The target is the putative alpha-ribazole-5′-phosphate phosphatase CobC from Methylococcales.

Target sequence: MSRVIIDLLRHGEVDGGLCLGRGCDVPLNARGWSQMRAMLPEHPPWTGIATSPLRRCAEFAGELAGRLGVELRVDERLGELGFGEWEGRPWSELYERHGGQLSDFQRRPDRSPAPDGEHYPDFETRVAAAWEELLGLPGGRHWLVVAHAGTIRAILRRVLEFPVTRLFGIDVPPACLSRIVRDGADAPRLVFHGGRP

Starting minibinder sequence: MRLSAREMVELLRAVDNGDPAYEDSADEPLSIEDLREIAREVNADPEITEEQKRRAVAMIDFLIDLAEQNGSDRVRLGALGAF

All structures and binding effects described here are computed predictions, not measurements.

Round 1 mutates binder Asp65 to Phe and Phe83 to Lys, which is predicted to impair binding severely. The variant has no reliable modelled placement, so its contacts are unknown. Originally, Asp65 in helix 4 hydrogen-bonds to target Ser103, and the binder's C-terminal Phe83 lies against target Phe83, Trp91, Leu102, Phe105, Gln106 and Phe168. A charge probably suits this largely hydrophobic pocket poorly, though either mutation could be responsible. The starting design remains the parent sequence, the best so far.

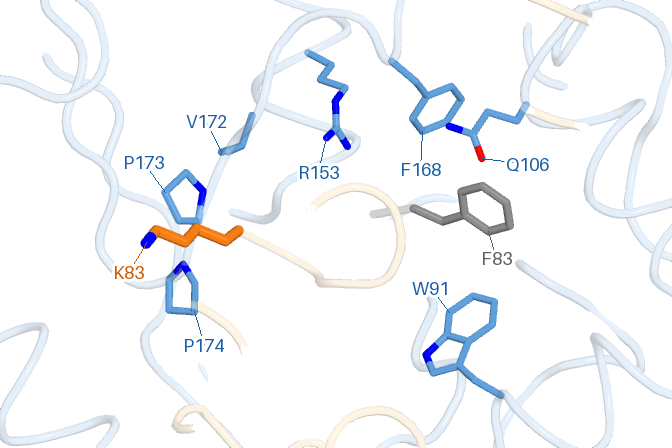
Phe83 to Lys near target Trp91 and Phe168, overlaid on the earlier pose, with the old side chain gray, the new one orange and target residues blue. Throughout, dashed lines are the polar contacts of just the one model drawn; a bond that most other predictions lack is treated as absent in the text.

In round 2, Gln69 to Lys with Asn70 to Gly, both in helix 4, is computed to be highly favorable. Lys69 keeps the hydrogen bond to target Ser103, gives up contact with Arg107, and adds a bond to the Gly100 backbone and a salt bridge with Asp104. Position 70 only grazes target Arg107 in either form, so the new charge pair is the likelier cause, although it is not tested alone. Both mutations enter the parent sequence.

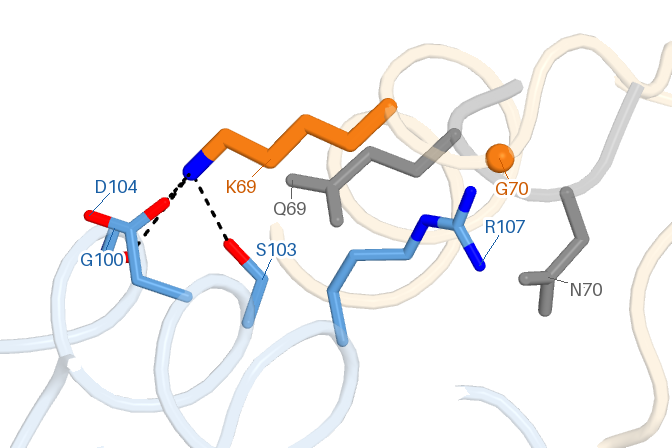
Gln69 to Lys and Asn70 to Gly, with target Gly100, Ser103, Asp104 and Arg107.

Round 3 combines Asp16 to Asn, Ala79 to Pro and Phe83 to Met, and is predicted to impair binding greatly. Met83 reaches more of the pocket than Phe83, which in this parent touches only target Trp91, and Pro79 retains a backbone hydrogen bond to target Gln106. In helix 1, however, Asn16 loses the aspartate's bond to the target Ser92 backbone, a plausible source of the penalty. None is kept.

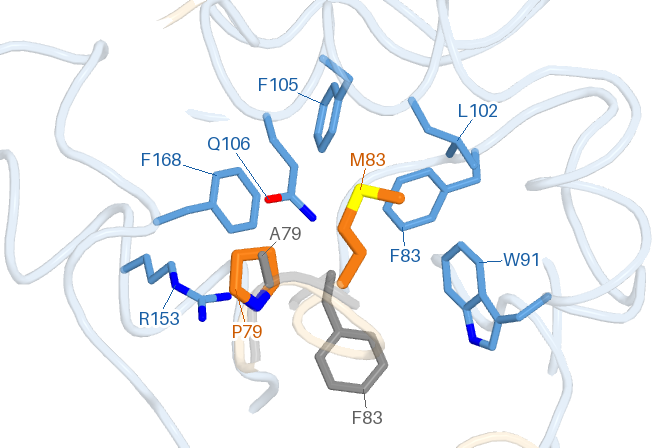
Phe83 to Met and Ala79 to Pro, with target Trp91, Phe105, Gln106 and Phe168.

Ala79 to Ser, Gly81 to Thr and Phe83 to Ile, in round 4, are together predicted to improve binding. Ile83 contacts target Phe83, Trp86, Trp91, Phe105, Gln106 and Phe168, suggesting that a branched hydrophobic side chain fits this aromatic pocket. In helix 5, Ser79 keeps the bond to target Gln106, while Thr81 rests against target Trp91 and the backbone bond to target Tyr95 passes from position 81 to Leu80. Their separate effects are unresolved, and all three are carried forward.

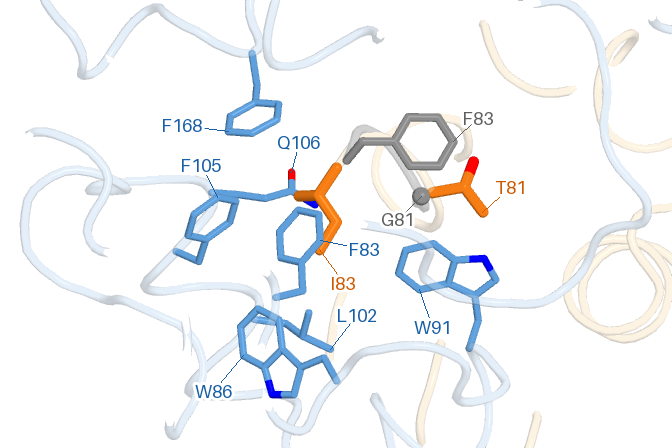
Phe83 to Ile and Gly81 to Thr, with target Phe83, Trp86, Trp91 and Phe168.

Round 5 introduces Asp65 to Glu and Lys69 to Glu, a pair computed to be strongly unfavorable. Glu65 touches target Ser103 without the former hydrogen bond. Glu69 loses the bond to target Gly100 and places a negative charge beside Asp104, probably turning attraction into repulsion. The parent sequence is unchanged.

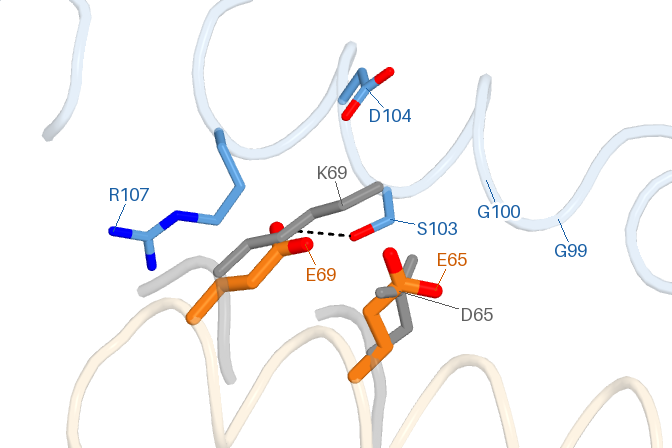
Lys69 to Glu and Asp65 to Glu, with target Ser103, Asp104 and Arg107.

With Asp65 to Pro and Ala82 to Met, round 6 is predicted to impair binding sharply. No dependable complex emerges. Proline lacks the carboxylate that bonds to target Ser103 and may distort helix 4, while methionine adds bulk where the Ala82 backbone bonds to target Arg153. Both are discarded.

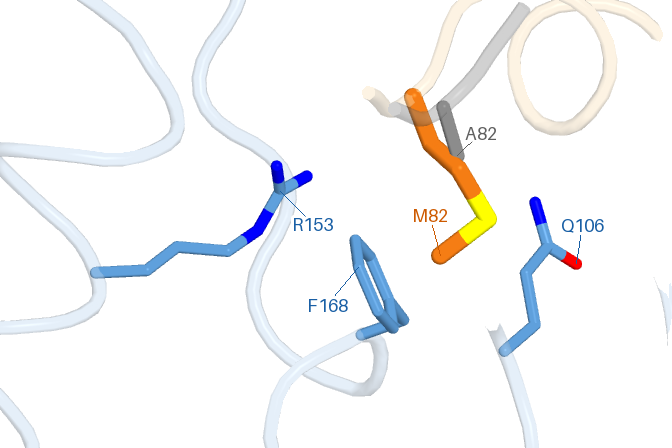
Ala82 to Met, with target Gln106, Arg153 and Phe168.

Round 7 pairs Arg36 to Glu with Arg55 to Lys and is computed to be favorable. Position 36, in helix 3, has no stable target contact either way, and position 55, in helix 4, stays against target Ser92. Binder Leu12 replaces Met59 in touching that serine, and Ile83 reaches target Leu102, but these shifts do not clearly explain the gain. The variant becomes the parent sequence.

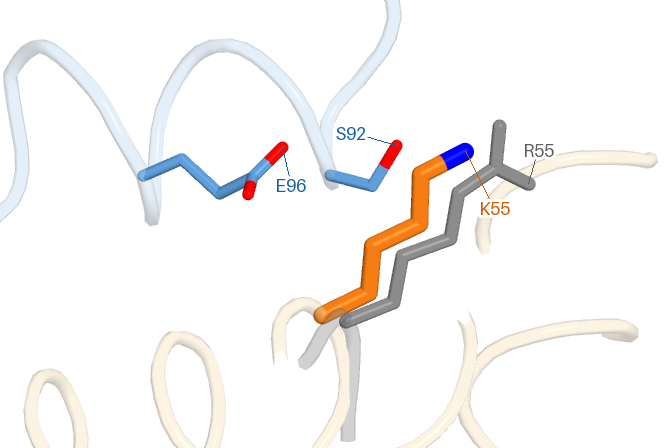
Arg55 to Lys, with target Ser92 and Glu96.

Pro20 to Ile and Ser79 to Leu, in round 8, are predicted to leave binding about the same. Ile20 in helix 2 loses the proline's contact with target Arg31, while Leu79 keeps its backbone bond to target Gln106 and also leans against that residue. These changes may offset each other or simply matter little. Neither is adopted.

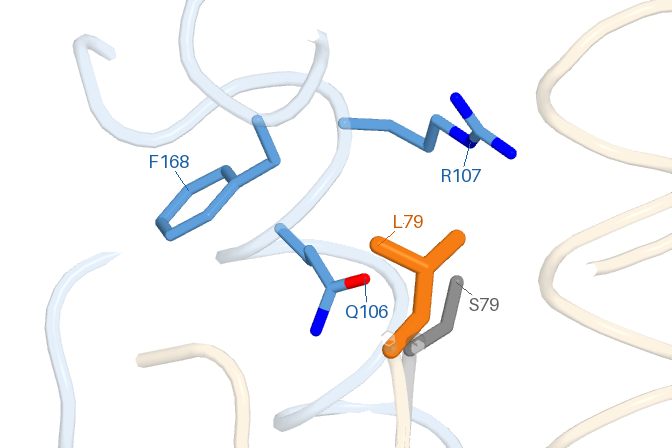
Ser79 to Leu, with target Gln106, Arg107 and Phe168.

In round 9, Asp16 to Phe with Lys55 to Tyr is computed to be very unfavorable. The parent's Asp16 hydrogen-bonds to the backbone of target Trp91 and Ser92 and to the serine side chain. Phe16 touches target Gly17, Trp91 and Tyr95 but cannot form those bonds, and binder Leu12, Val15 and Thr81 lose their contacts. Tyr55 still meets target Ser92, so position 16 is the likelier problem. The parent sequence stands.

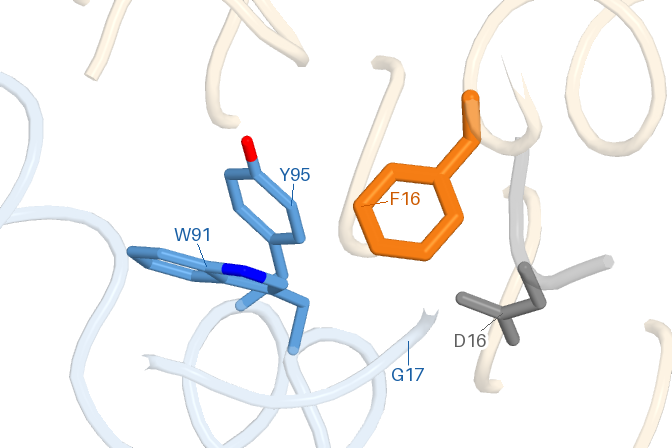
Asp16 to Phe near target Gly17, Trp91 and Tyr95, with the old binder overlaid on the new pose.

Round 10 tests Lys55 to Glu and Leu66 to Tyr, which are predicted to impair binding substantially. Glu55 remains against target Ser92, and Tyr66 in helix 4 keeps the leucine's contacts with target Ser103, Gln106 and Arg107, so local contacts do not explain the result. Elsewhere, binder Leu12 and Val15 lose their contacts, perhaps reflecting a shifted fit. The pair is dropped.

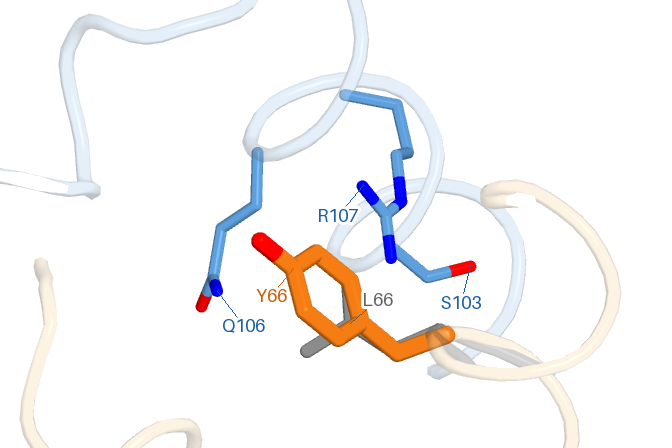
Leu66 to Tyr, with target Ser103, Gln106 and Arg107.

Ala58 to Thr plus Ala82 to Val, in round 11, is computed to be highly unfavorable. Thr58 in helix 4 keeps the contacts with target Tyr95 and Glu96. Val82 trades the backbone bond to target Arg153 for a bond to Gln106 and contact with Phe168, while binder Ile83 leaves target Gln106. Added bulk may displace the C-terminus, and both alanines are retained.

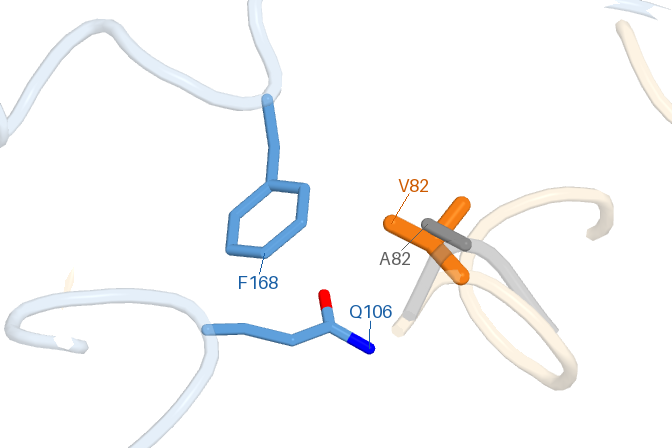
Ala82 to Val, with target Gln106 and Phe168.

Round 12 changes Met59 to Gln and Thr81 to Ile, and is predicted to impair binding heavily. Gln59 in helix 4 still meets target Tyr95, though with a more polar side chain. Ile81 loses the threonine's contact with target Trp91, as does binder Val15, and Asp16 loses its bond to that residue's backbone. Loosening around the tryptophan may account for the effect. Neither mutation is kept.

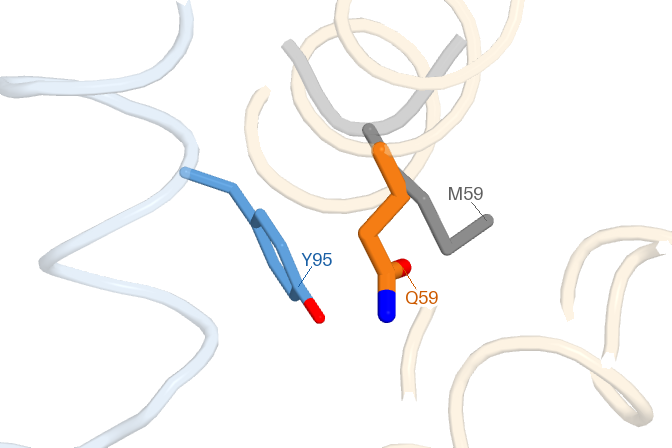
Met59 to Gln, with target Tyr95.

In round 13, Phe62 to Ile and Lys69 to Gln are computed to be strongly unfavorable. The Phe62 ring in helix 4 spans target Tyr95, Gly99, Leu102 and Ser103, whereas the smaller isoleucine reaches only the first two. Gln69 touches only target Arg107, forfeiting the salt bridge and both hydrogen bonds. Either loss could be decisive, and the parent sequence is retained.

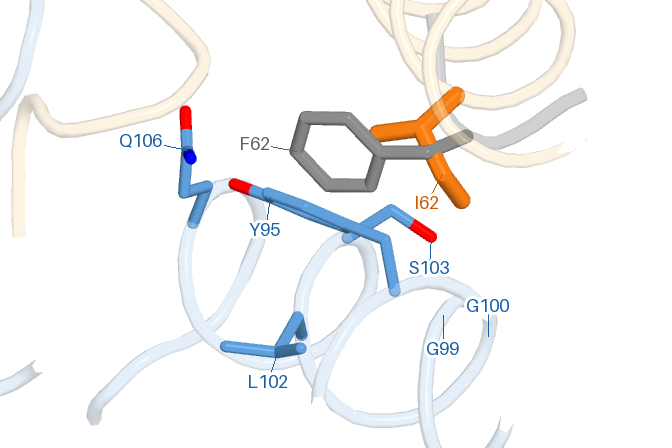
Phe62 to Ile, with target Tyr95, Gly99, Leu102 and Ser103.

Arg54 to Lys and Asp65 to Glu, in round 14, are predicted to impair binding severely. Although both preserve charge, the binder cannot be placed with confidence. The salt bridge from Arg54 in helix 4 to target Glu96 and the bond from Asp65 to target Ser103 may depend on side-chain length and shape. Both mutations are set aside.

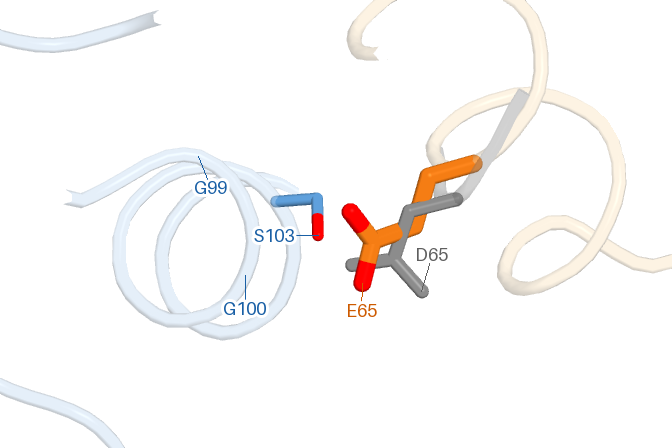
Asp65 to Glu, with target Gly99, Gly100 and Ser103.

Round 15 combines Asp16 to Ala, Arg54 to Ser and Lys69 to His, and is computed to be very unfavorable. Ala16 loses the hydrogen bonds to target Trp91 and Ser92, Ser54 reduces the salt bridge with target Glu96 to a hydrogen bond, and His69 touches only target Arg107. Three polar anchors are disrupted at once, so their contributions cannot be separated. The parent sequence is unchanged.

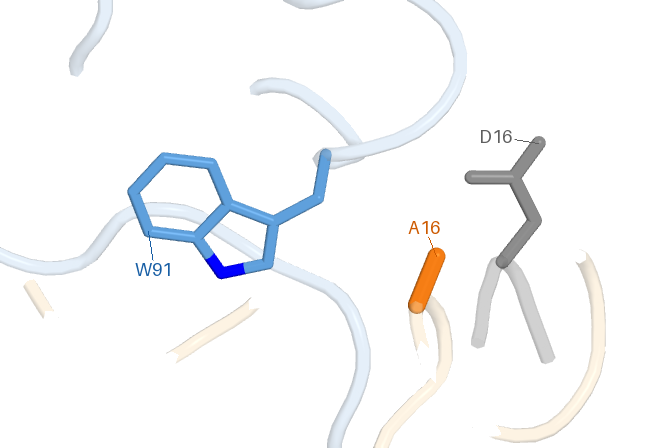
Asp16 to Ala near target Trp91, with the old binder overlaid on the new pose.

In round 16, Glu28 to Arg in a loop and Ala56 to Val in helix 4 are predicted to improve binding. Neither position contacts the target consistently before or after, and binder Lys55 loses its contact with target Ser92. The contacts therefore do not explain the gain, which may be indirect. Both mutations are carried forward.

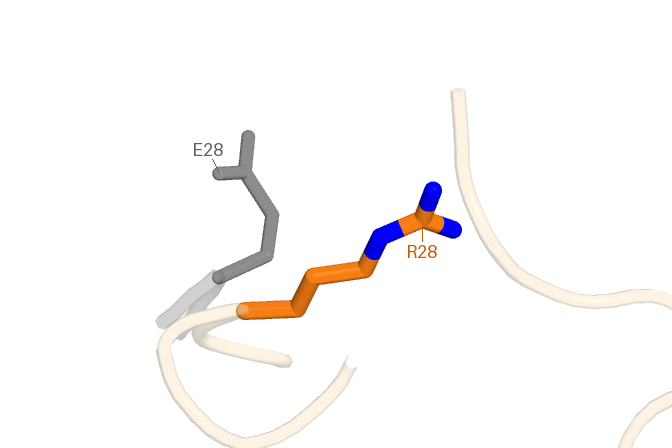
Glu28 to Arg, with no target residue close enough to draw.

The best design carries the mutations of rounds 2, 4, 7 and 16. It has a confidently modelled interface and is predicted to bind far better than the starting design.

Final sequence: MRLSAREMVELLRAVDNGDPAYEDSADRPLSIEDLEEIAREVNADPEITEEQKRKVVAMIDFLIDLAEKGGSDRVRLGSLTAI

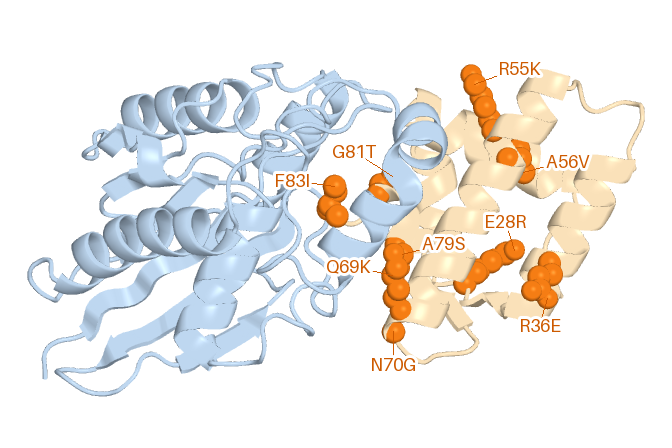
The final complex, with the target pale blue, the binder pale orange and side chains that differ from the start as orange spheres.

Against this target, the predictions favor hydrophobic contacts framed by specific polar anchors, although every preference is inferred from combined mutations. The hydrophobic contacts come from a branched Ile83 in the pocket of target Trp86, Trp91, Phe105 and Phe168, an aromatic Phe62 across target Tyr95 and Leu102, and Thr81 against target Trp91. The anchors are Asp16 at the target Trp91 and Ser92 backbone, Arg54 at target Glu96, Asp65 at target Ser103 and a positive Lys69 at target Asp104. Small alanines appear preferable at binder positions 58 and 82. The predictions argue against a charge in the aromatic pocket, an acid or neutral residue facing target Asp104, and even conservative replacements of the anchors, since added contacts do not appear to make up for lost hydrogen bonds and salt bridges.